Reading a nanobody interface on 7-carboxy-7-deazaguanine synthase

A tyrosine on a short helix, offering both an aromatic face and a backbone open to hydrogen bonding, was the landmark of this site on bacterial 7-carboxy-7-deazaguanine synthase. Around it lay leucine-rich loops and a helix bearing lysines and an arginine.

Target sequence: MLITKGDELKIVYPQDGLDPSNFLDLDFEVFSLQPMDNPEYKNNLKQSLHYCRTHPEWRLSLQTHKYLQVP

Starting nanobody: EVQLQESGGGLVQAGGSLRLSCAASGSISDFLIVGWYRQAPGKQREVVAVIEISGSTNYVDSVKGRFTISRDNAKNTVYLQMNSLKPEDTAVYYCNVKYLTDDLVAEWGKGTLVTVSS

Co-folded model of the target and the binder:
Amino acid sequence: MLITKGDELKIVYPQDGLDPSNFLDLDFEVFSLQPMDNPEYKNNLKQSLHYCRTHPEWRLSLQTHKYLQVP
Amino acid sequence: EVQLQESGGGLVQAGGSLRLSCAASGSISDFLIVGWYRQAPGKQREVVAVIEISGSTNYVDSVKGRFTISRDNAKNTVYLQMNSLKPEDTAVYYCNVKYLTDDLVAEWGKGTLVTVSS
């Protein structure tokens, strides 16, 4: 499914061959990177955070429920 | 290691307001999630409000419209503005941060007591 405009474009990051800058010409209010949830999550989070800090068009999107668990 | 210090708790009448502060030893602009939690007597600790590194906020339903979480990166401080307080809001309020080093780390403050009298 291709959506070319809306409130938020959210991209799972990183992905092989995917450059988030290629999506910035789409008509979205917000551009977000979500770290890929797999066994390499910590590294995916590091890469996603680094990308967002060096590319200010992109926000880091976290799955908040994963971080709000209280023991 | 990040150190957190809450302040601003106290005794207030129902309908009143308080502003809690959480001062951090590290830069709060680097924290992934900063939040306020509370624990009432005899109950489990629960989330109240969070602010993500992106600026996105979330609130538990019981406080929506009454509480506002915010941050001041220059002062390295996160705030919880609590308006229209109810006796049910009585609890110890804790600041919590989550940040990334080699691992994902969570740190808790020591808590500040809020008592709302009817």

Residues are numbered sequentially along each chain, not by an antibody scheme. Every structure and outcome here came from computational prediction, and none was measured in an assay. Each candidate added swaps to the current lead, initially the starting nanobody, and was compared with it. Swapped residues always belong to the binder.

1. Ser54 to Gly, Lys98 to Gly, Val105 to Asp and Ala106 to Asp were together expected to hurt. Ser54 had hydrogen-bonded to target Arg59, while Lys98 had lain against target Tyr67 and bonded to its backbone. Glycine could replace neither side chain, a plausible cost, though the candidate had no reliable pose to confirm it.

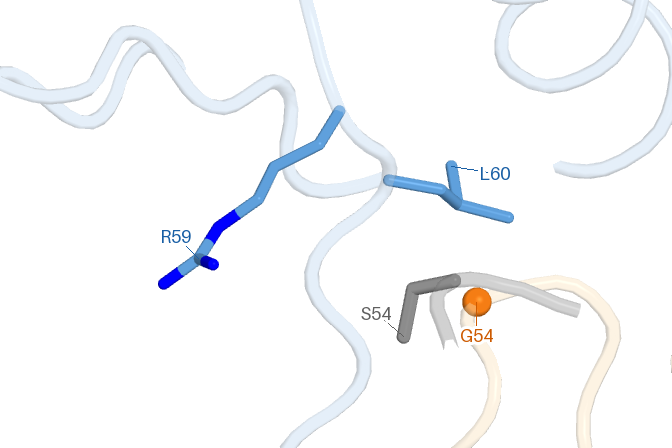
Ser54 to Gly near target Arg59 and Leu60, with the old side chain gray, the new orange and target residues blue. Only one of the repeated predictions is pictured each time, with dashes for its possible hydrogen bonds; a bond that most other predictions lack is treated as absent in the text.

2. With Leu32 to Tyr, Ser56 to Asp and Leu100 to Val, predicted affinity decreased. Leu32 had rested on target Leu49, and Leu100 on target Leu45 and Lys46. Enlarging one side chain and shortening the other may have spoiled the fit along this helix, but the new contacts could not be resolved.

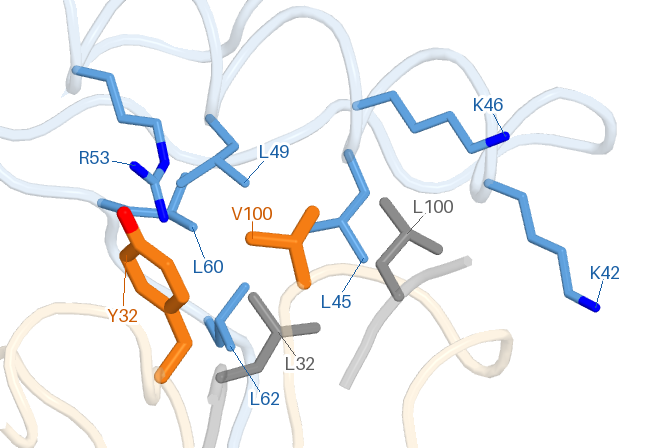
Leu32 to Tyr and Leu100 to Val near target Leu45, Lys46 and Leu49.

3. Asp30 to Lys, alone, was predicted to be harmful. The aspartate in CDR1 had formed a salt bridge with target Arg53. No dependable pose emerged, but lysine presumably replaced that attraction with repulsion.

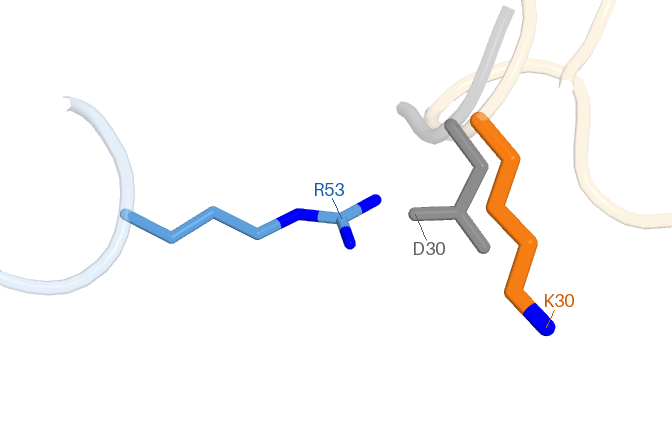
Asp30 to Lys beside target Arg53.

4. Asp30 to Trp, Leu32 to Phe and Glu52 to Trp gave a predicted loss. The rings displaced the binder's partners for target Arg53, Leu49 and Thr64, respectively. Placement became uncertain, perhaps through added bulk or the loss of both acids.

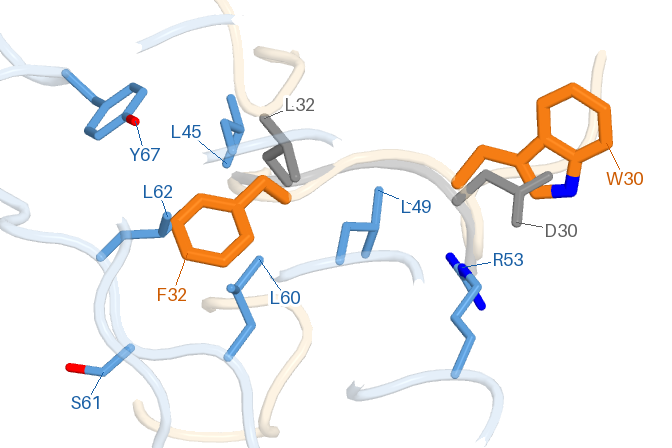
Leu32 to Phe and Asp30 to Trp, laid onto the earlier design's pose, near target Leu49 and Arg53.

5. Lys98 to Trp, Thr101 to Val and Leu104 to Ile were predicted to bind better as a set, and became the current lead. In CDR3, Trp98 kept lysine's packing and backbone hydrogen bond with target Tyr67, and its broad ring also reached target Gln69. Ile104 lay against target Tyr41 and Leu45 instead of Tyr67, while Val101, like the threonine, only grazed target Lys46. Framework Tyr37 gained a bond to the target's Gln69 backbone, though binder Arg45 and Val50 lost packing. Wider hydrophobic coverage may explain the result, but no swap was isolated.

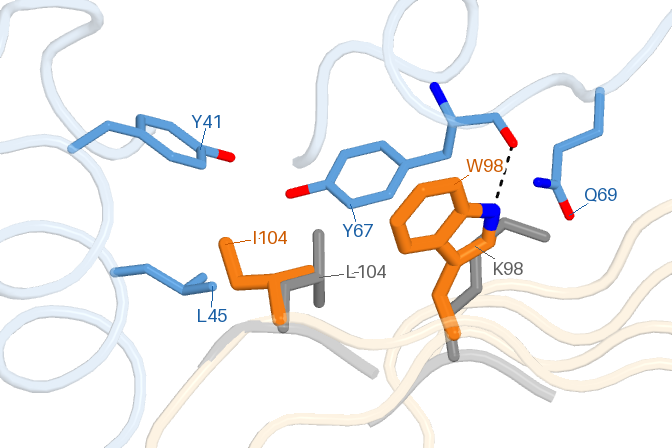
Lys98 to Trp and Leu104 to Ile with target Tyr41, Leu45, Tyr67 and Gln69.

6. Ile33 to Tyr, Asn96 to Gln, Leu100 to Arg and Ile104 to Met brought a large predicted loss, with no credible pose. Ile33 had nestled among target Leu62, Thr64 and Tyr67, where a ring might not fit, and Asn96 had bonded to target Gln69. Arg100 also introduced positive charge where leucine had met target Lys46.

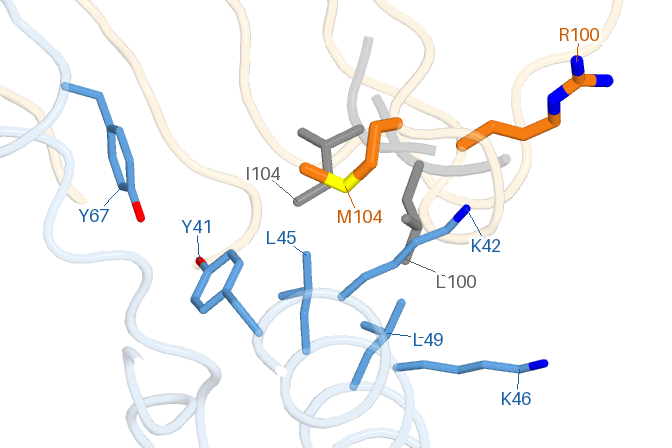
Ile104 to Met and Leu100 to Arg near target Tyr41, Leu45 and Lys46.

7. Predicted affinity fell sharply with Ser54 to Gly, Trp98 to Leu and Tyr99 to Arg. Ser54 had only brushed the target, and Tyr99 had made no lasting contact. Although the new arrangement was unclear, suspicion fell on Leu98, which lacked the ring and hydrogen-bond donor that tryptophan offered target Tyr67.

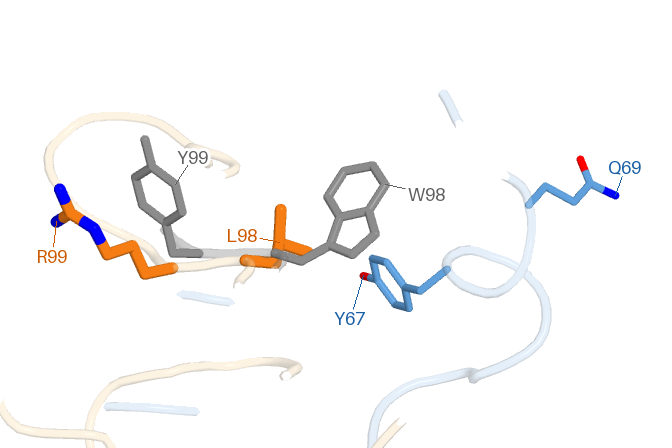
Trp98 to Leu and Tyr99 to Arg, with target Tyr67 and Gln69.

8. Ser54 to Tyr was expected to hurt badly on its own. This CDR2 serine had sat just within reach of target Arg59 and Leu60, and the tyrosine candidate could not be placed with confidence. The spot may need something compact and polar, despite its light contact.

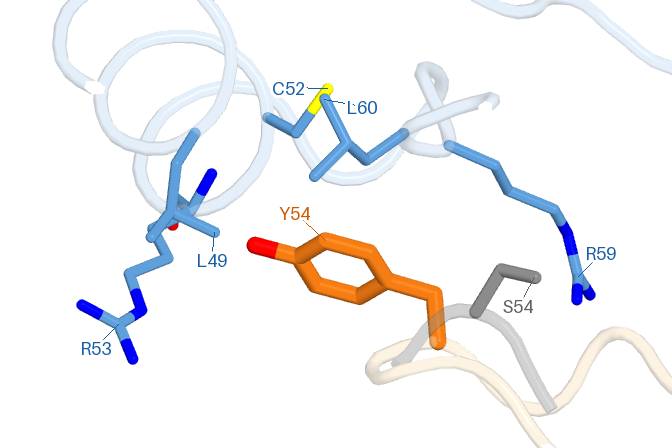
Ser54 to Tyr near target Arg59 and Leu60.

9. Ala106 to Asn yielded a predicted gain and was carried forward. Alanine had scarcely reached target Gln69, whereas asparagine packed against it. The longer, neutral amide probably filled a gap beside this polar neighbour.

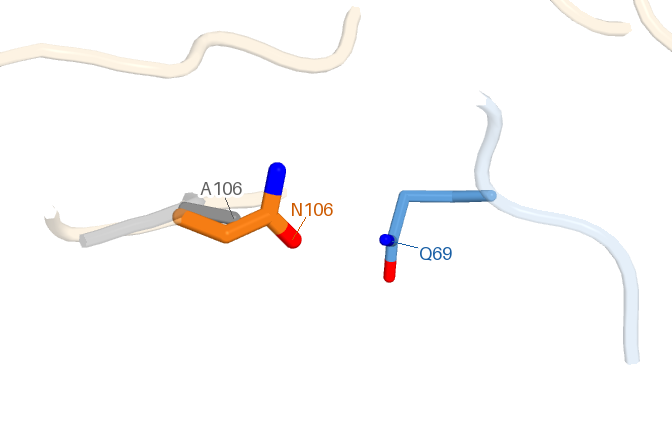
Ala106 to Asn beside target Gln69.

10. Glu52 to Pro, Trp98 to Leu, Ile104 to Leu and Asn106 to Asp were predicted to bind far worse. Proline removed the side chain that had bonded to target Thr64, and the other swaps altered the partners of target Tyr41, Leu45, Tyr67 and Gln69. Without a trustworthy pose, the damage could not be apportioned.

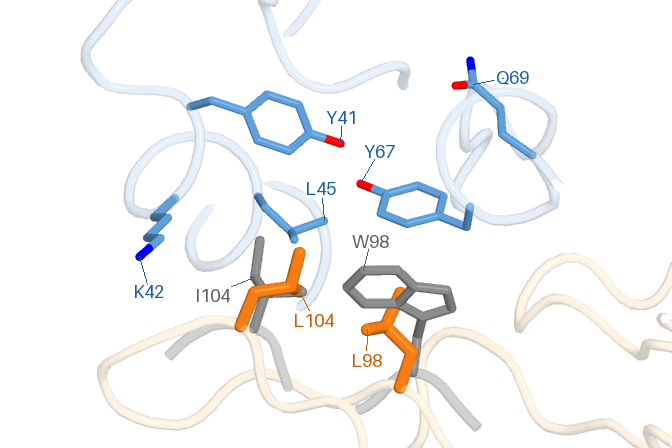
Ile104 to Leu and Trp98 to Leu near target Tyr41, Leu45, Tyr67 and Gln69.

11. Glu52 to Asp, Trp98 to Leu, Val101 to Thr and Asn106 to Asp were predicted to be very harmful. The shorter acid at 52 may have fallen short of target Thr64, while target Gln69 again lost both its tryptophan and asparagine partners. The complex remained poorly defined.

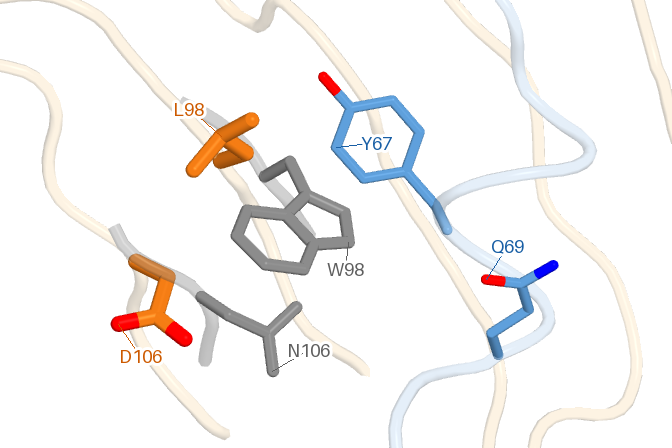
Trp98 to Leu and Asn106 to Asp near target Tyr67 and Gln69.

12. Predicted affinity increased with Leu32 to Ile, Val50 to Leu, Gly55 to His and Tyr99 to Arg, making this the current lead. Leu32 had by then been resting on target Leu45, and the branched Ile32 met target Tyr67 instead. Leu50 still only skimmed target Thr64 and Leu68, and neither His55 nor Arg99 held a contact. Elsewhere, binder Tyr37 and Val47 gained packing on target Val70 and Leu68, and binder Glu52 traded its bond to Thr64 for one to the target's Leu62 backbone. Binder Asp102 lost a backbone bond to target Lys42. A general reseating seemed likely, with no single swap shown to be responsible.

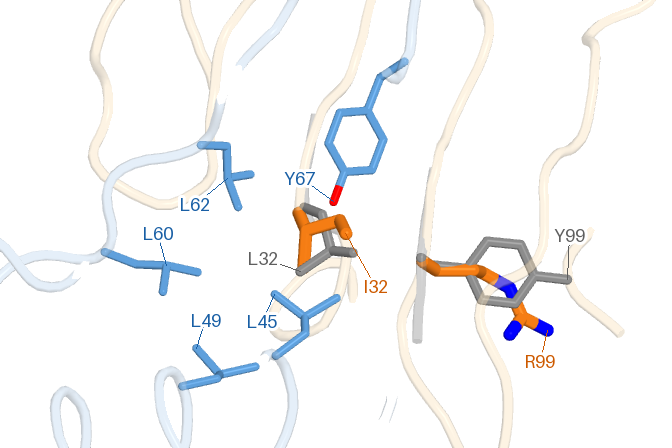
Leu32 to Ile and Tyr99 to Arg, with target Leu45, Leu49 and Tyr67.

13. A steep predicted loss followed Ile33 to Leu, Ile53 to Met, Ser54 to Gln and Asn96 to Thr. The originals had engaged the target's Leu62–Thr64–Tyr67 patch, Leu60, Arg59 and Gln69, respectively. Similar chemistry in different shapes gave no convincing pose, hinting that fit mattered.

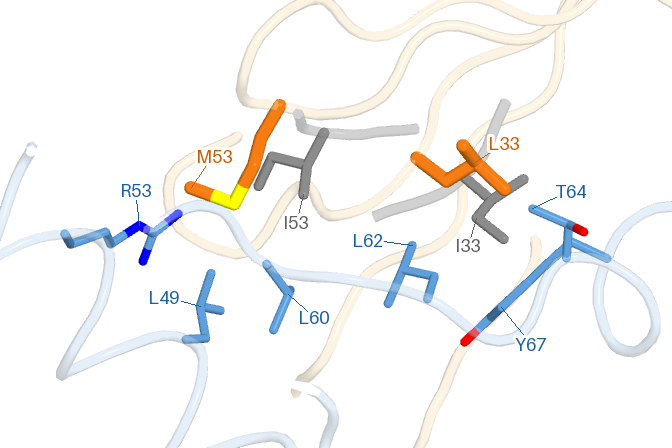
Ile33 to Leu and Ile53 to Met near target Leu60, Leu62, Thr64 and Tyr67.

14. Ile32 to Leu, Ile33 to Glu and Ser56 to Phe were expected to hurt greatly. Both isoleucines had pressed against target Tyr67, while Ser56 had lain at the edge of target Arg59. Burying a charge at 33 was a likely penalty, although the pose was too uncertain to show it.

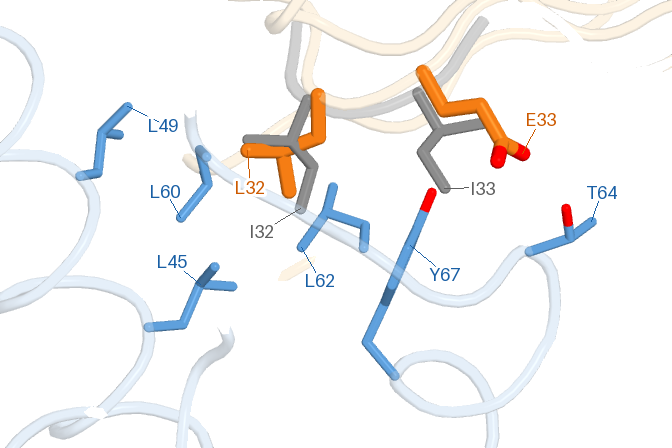
Ile32 to Leu and Ile33 to Glu near target Leu62, Thr64 and Tyr67.

15. With Ile33 to Met, Leu50 to Val, Trp98 to Leu and Val101 to Glu, predicted affinity dropped steeply and no firm placement survived. Positions 50 and 101 had been peripheral, so replacing Ile33 and Trp98, both partners of target Tyr67, seemed the likelier cause.

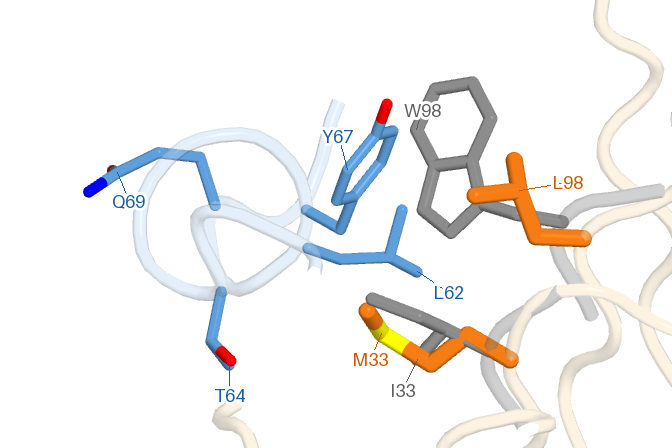
Ile33 to Met and Trp98 to Leu near target Leu62, Tyr67 and Gln69.

16. Ile32 to Lys, Ile53 to Phe and Ser56 to Thr were predicted to bind much worse. The isoleucines had covered target Tyr67 and Leu60. A charge at one and a rigid ring at the other may have disrupted that packing, but no clear pose was available to tell.

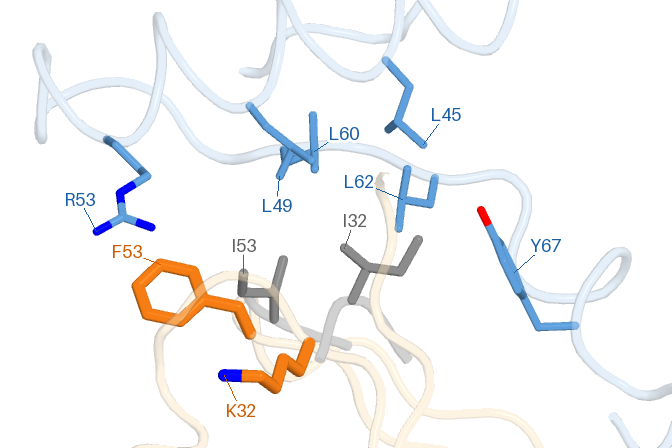
Ile32 to Lys and Ile53 to Phe near target Leu60 and Tyr67.

The best design was candidate 12, which also carried the swaps of candidates 5 and 9. It was predicted to bind far better than the start, with moderate confidence in the modelled interface.

Final nanobody: EVQLQESGGGLVQAGGSLRLSCAASGSISDFIIVGWYRQAPGKQREVVALIEISHSTNYVDSVKGRFTISRDNAKNTVYLQMNSLKPEDTAVYYCNVWRLVDDIVNEWGKGTLVTVSS

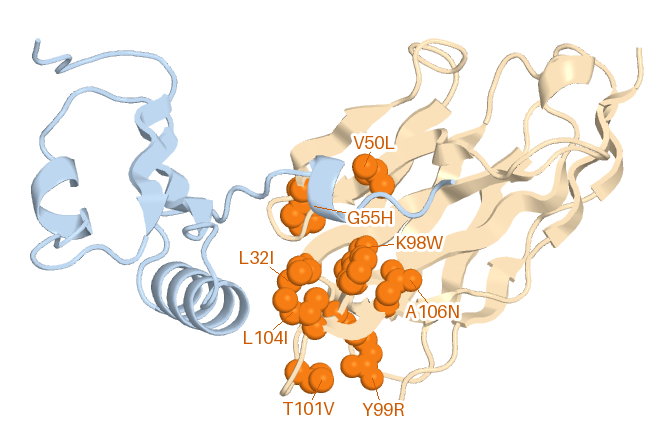
The whole final complex, target pale blue and binder pale orange, with side chains that differ from the start as orange spheres.

The predictions favored a binder that surrounded target Tyr67 with branched hydrophobes at 32 and 33 and a tryptophan at 98. Target Gln69 suited neutral amides at binder 96 and 106, supported by framework Tyr37 and Trp108. Aliphatic Leu100 and Ile104 covered the target helix around Leu45, with binder Asp103 pairing with target Lys42. In CDR2, the favored set was Glu52 for the target's Leu62 backbone, Ile53 for target Leu60 and small, polar Ser54 for target Arg59.

The clearest things to avoid, each tested alone, were tyrosine at 54 and, in the starting design, lysine at 30 opposite target Arg53. The predictions also disfavored every candidate that replaced Ile33 or Trp98, or put charge at 32 or 100, although those swaps always came with others.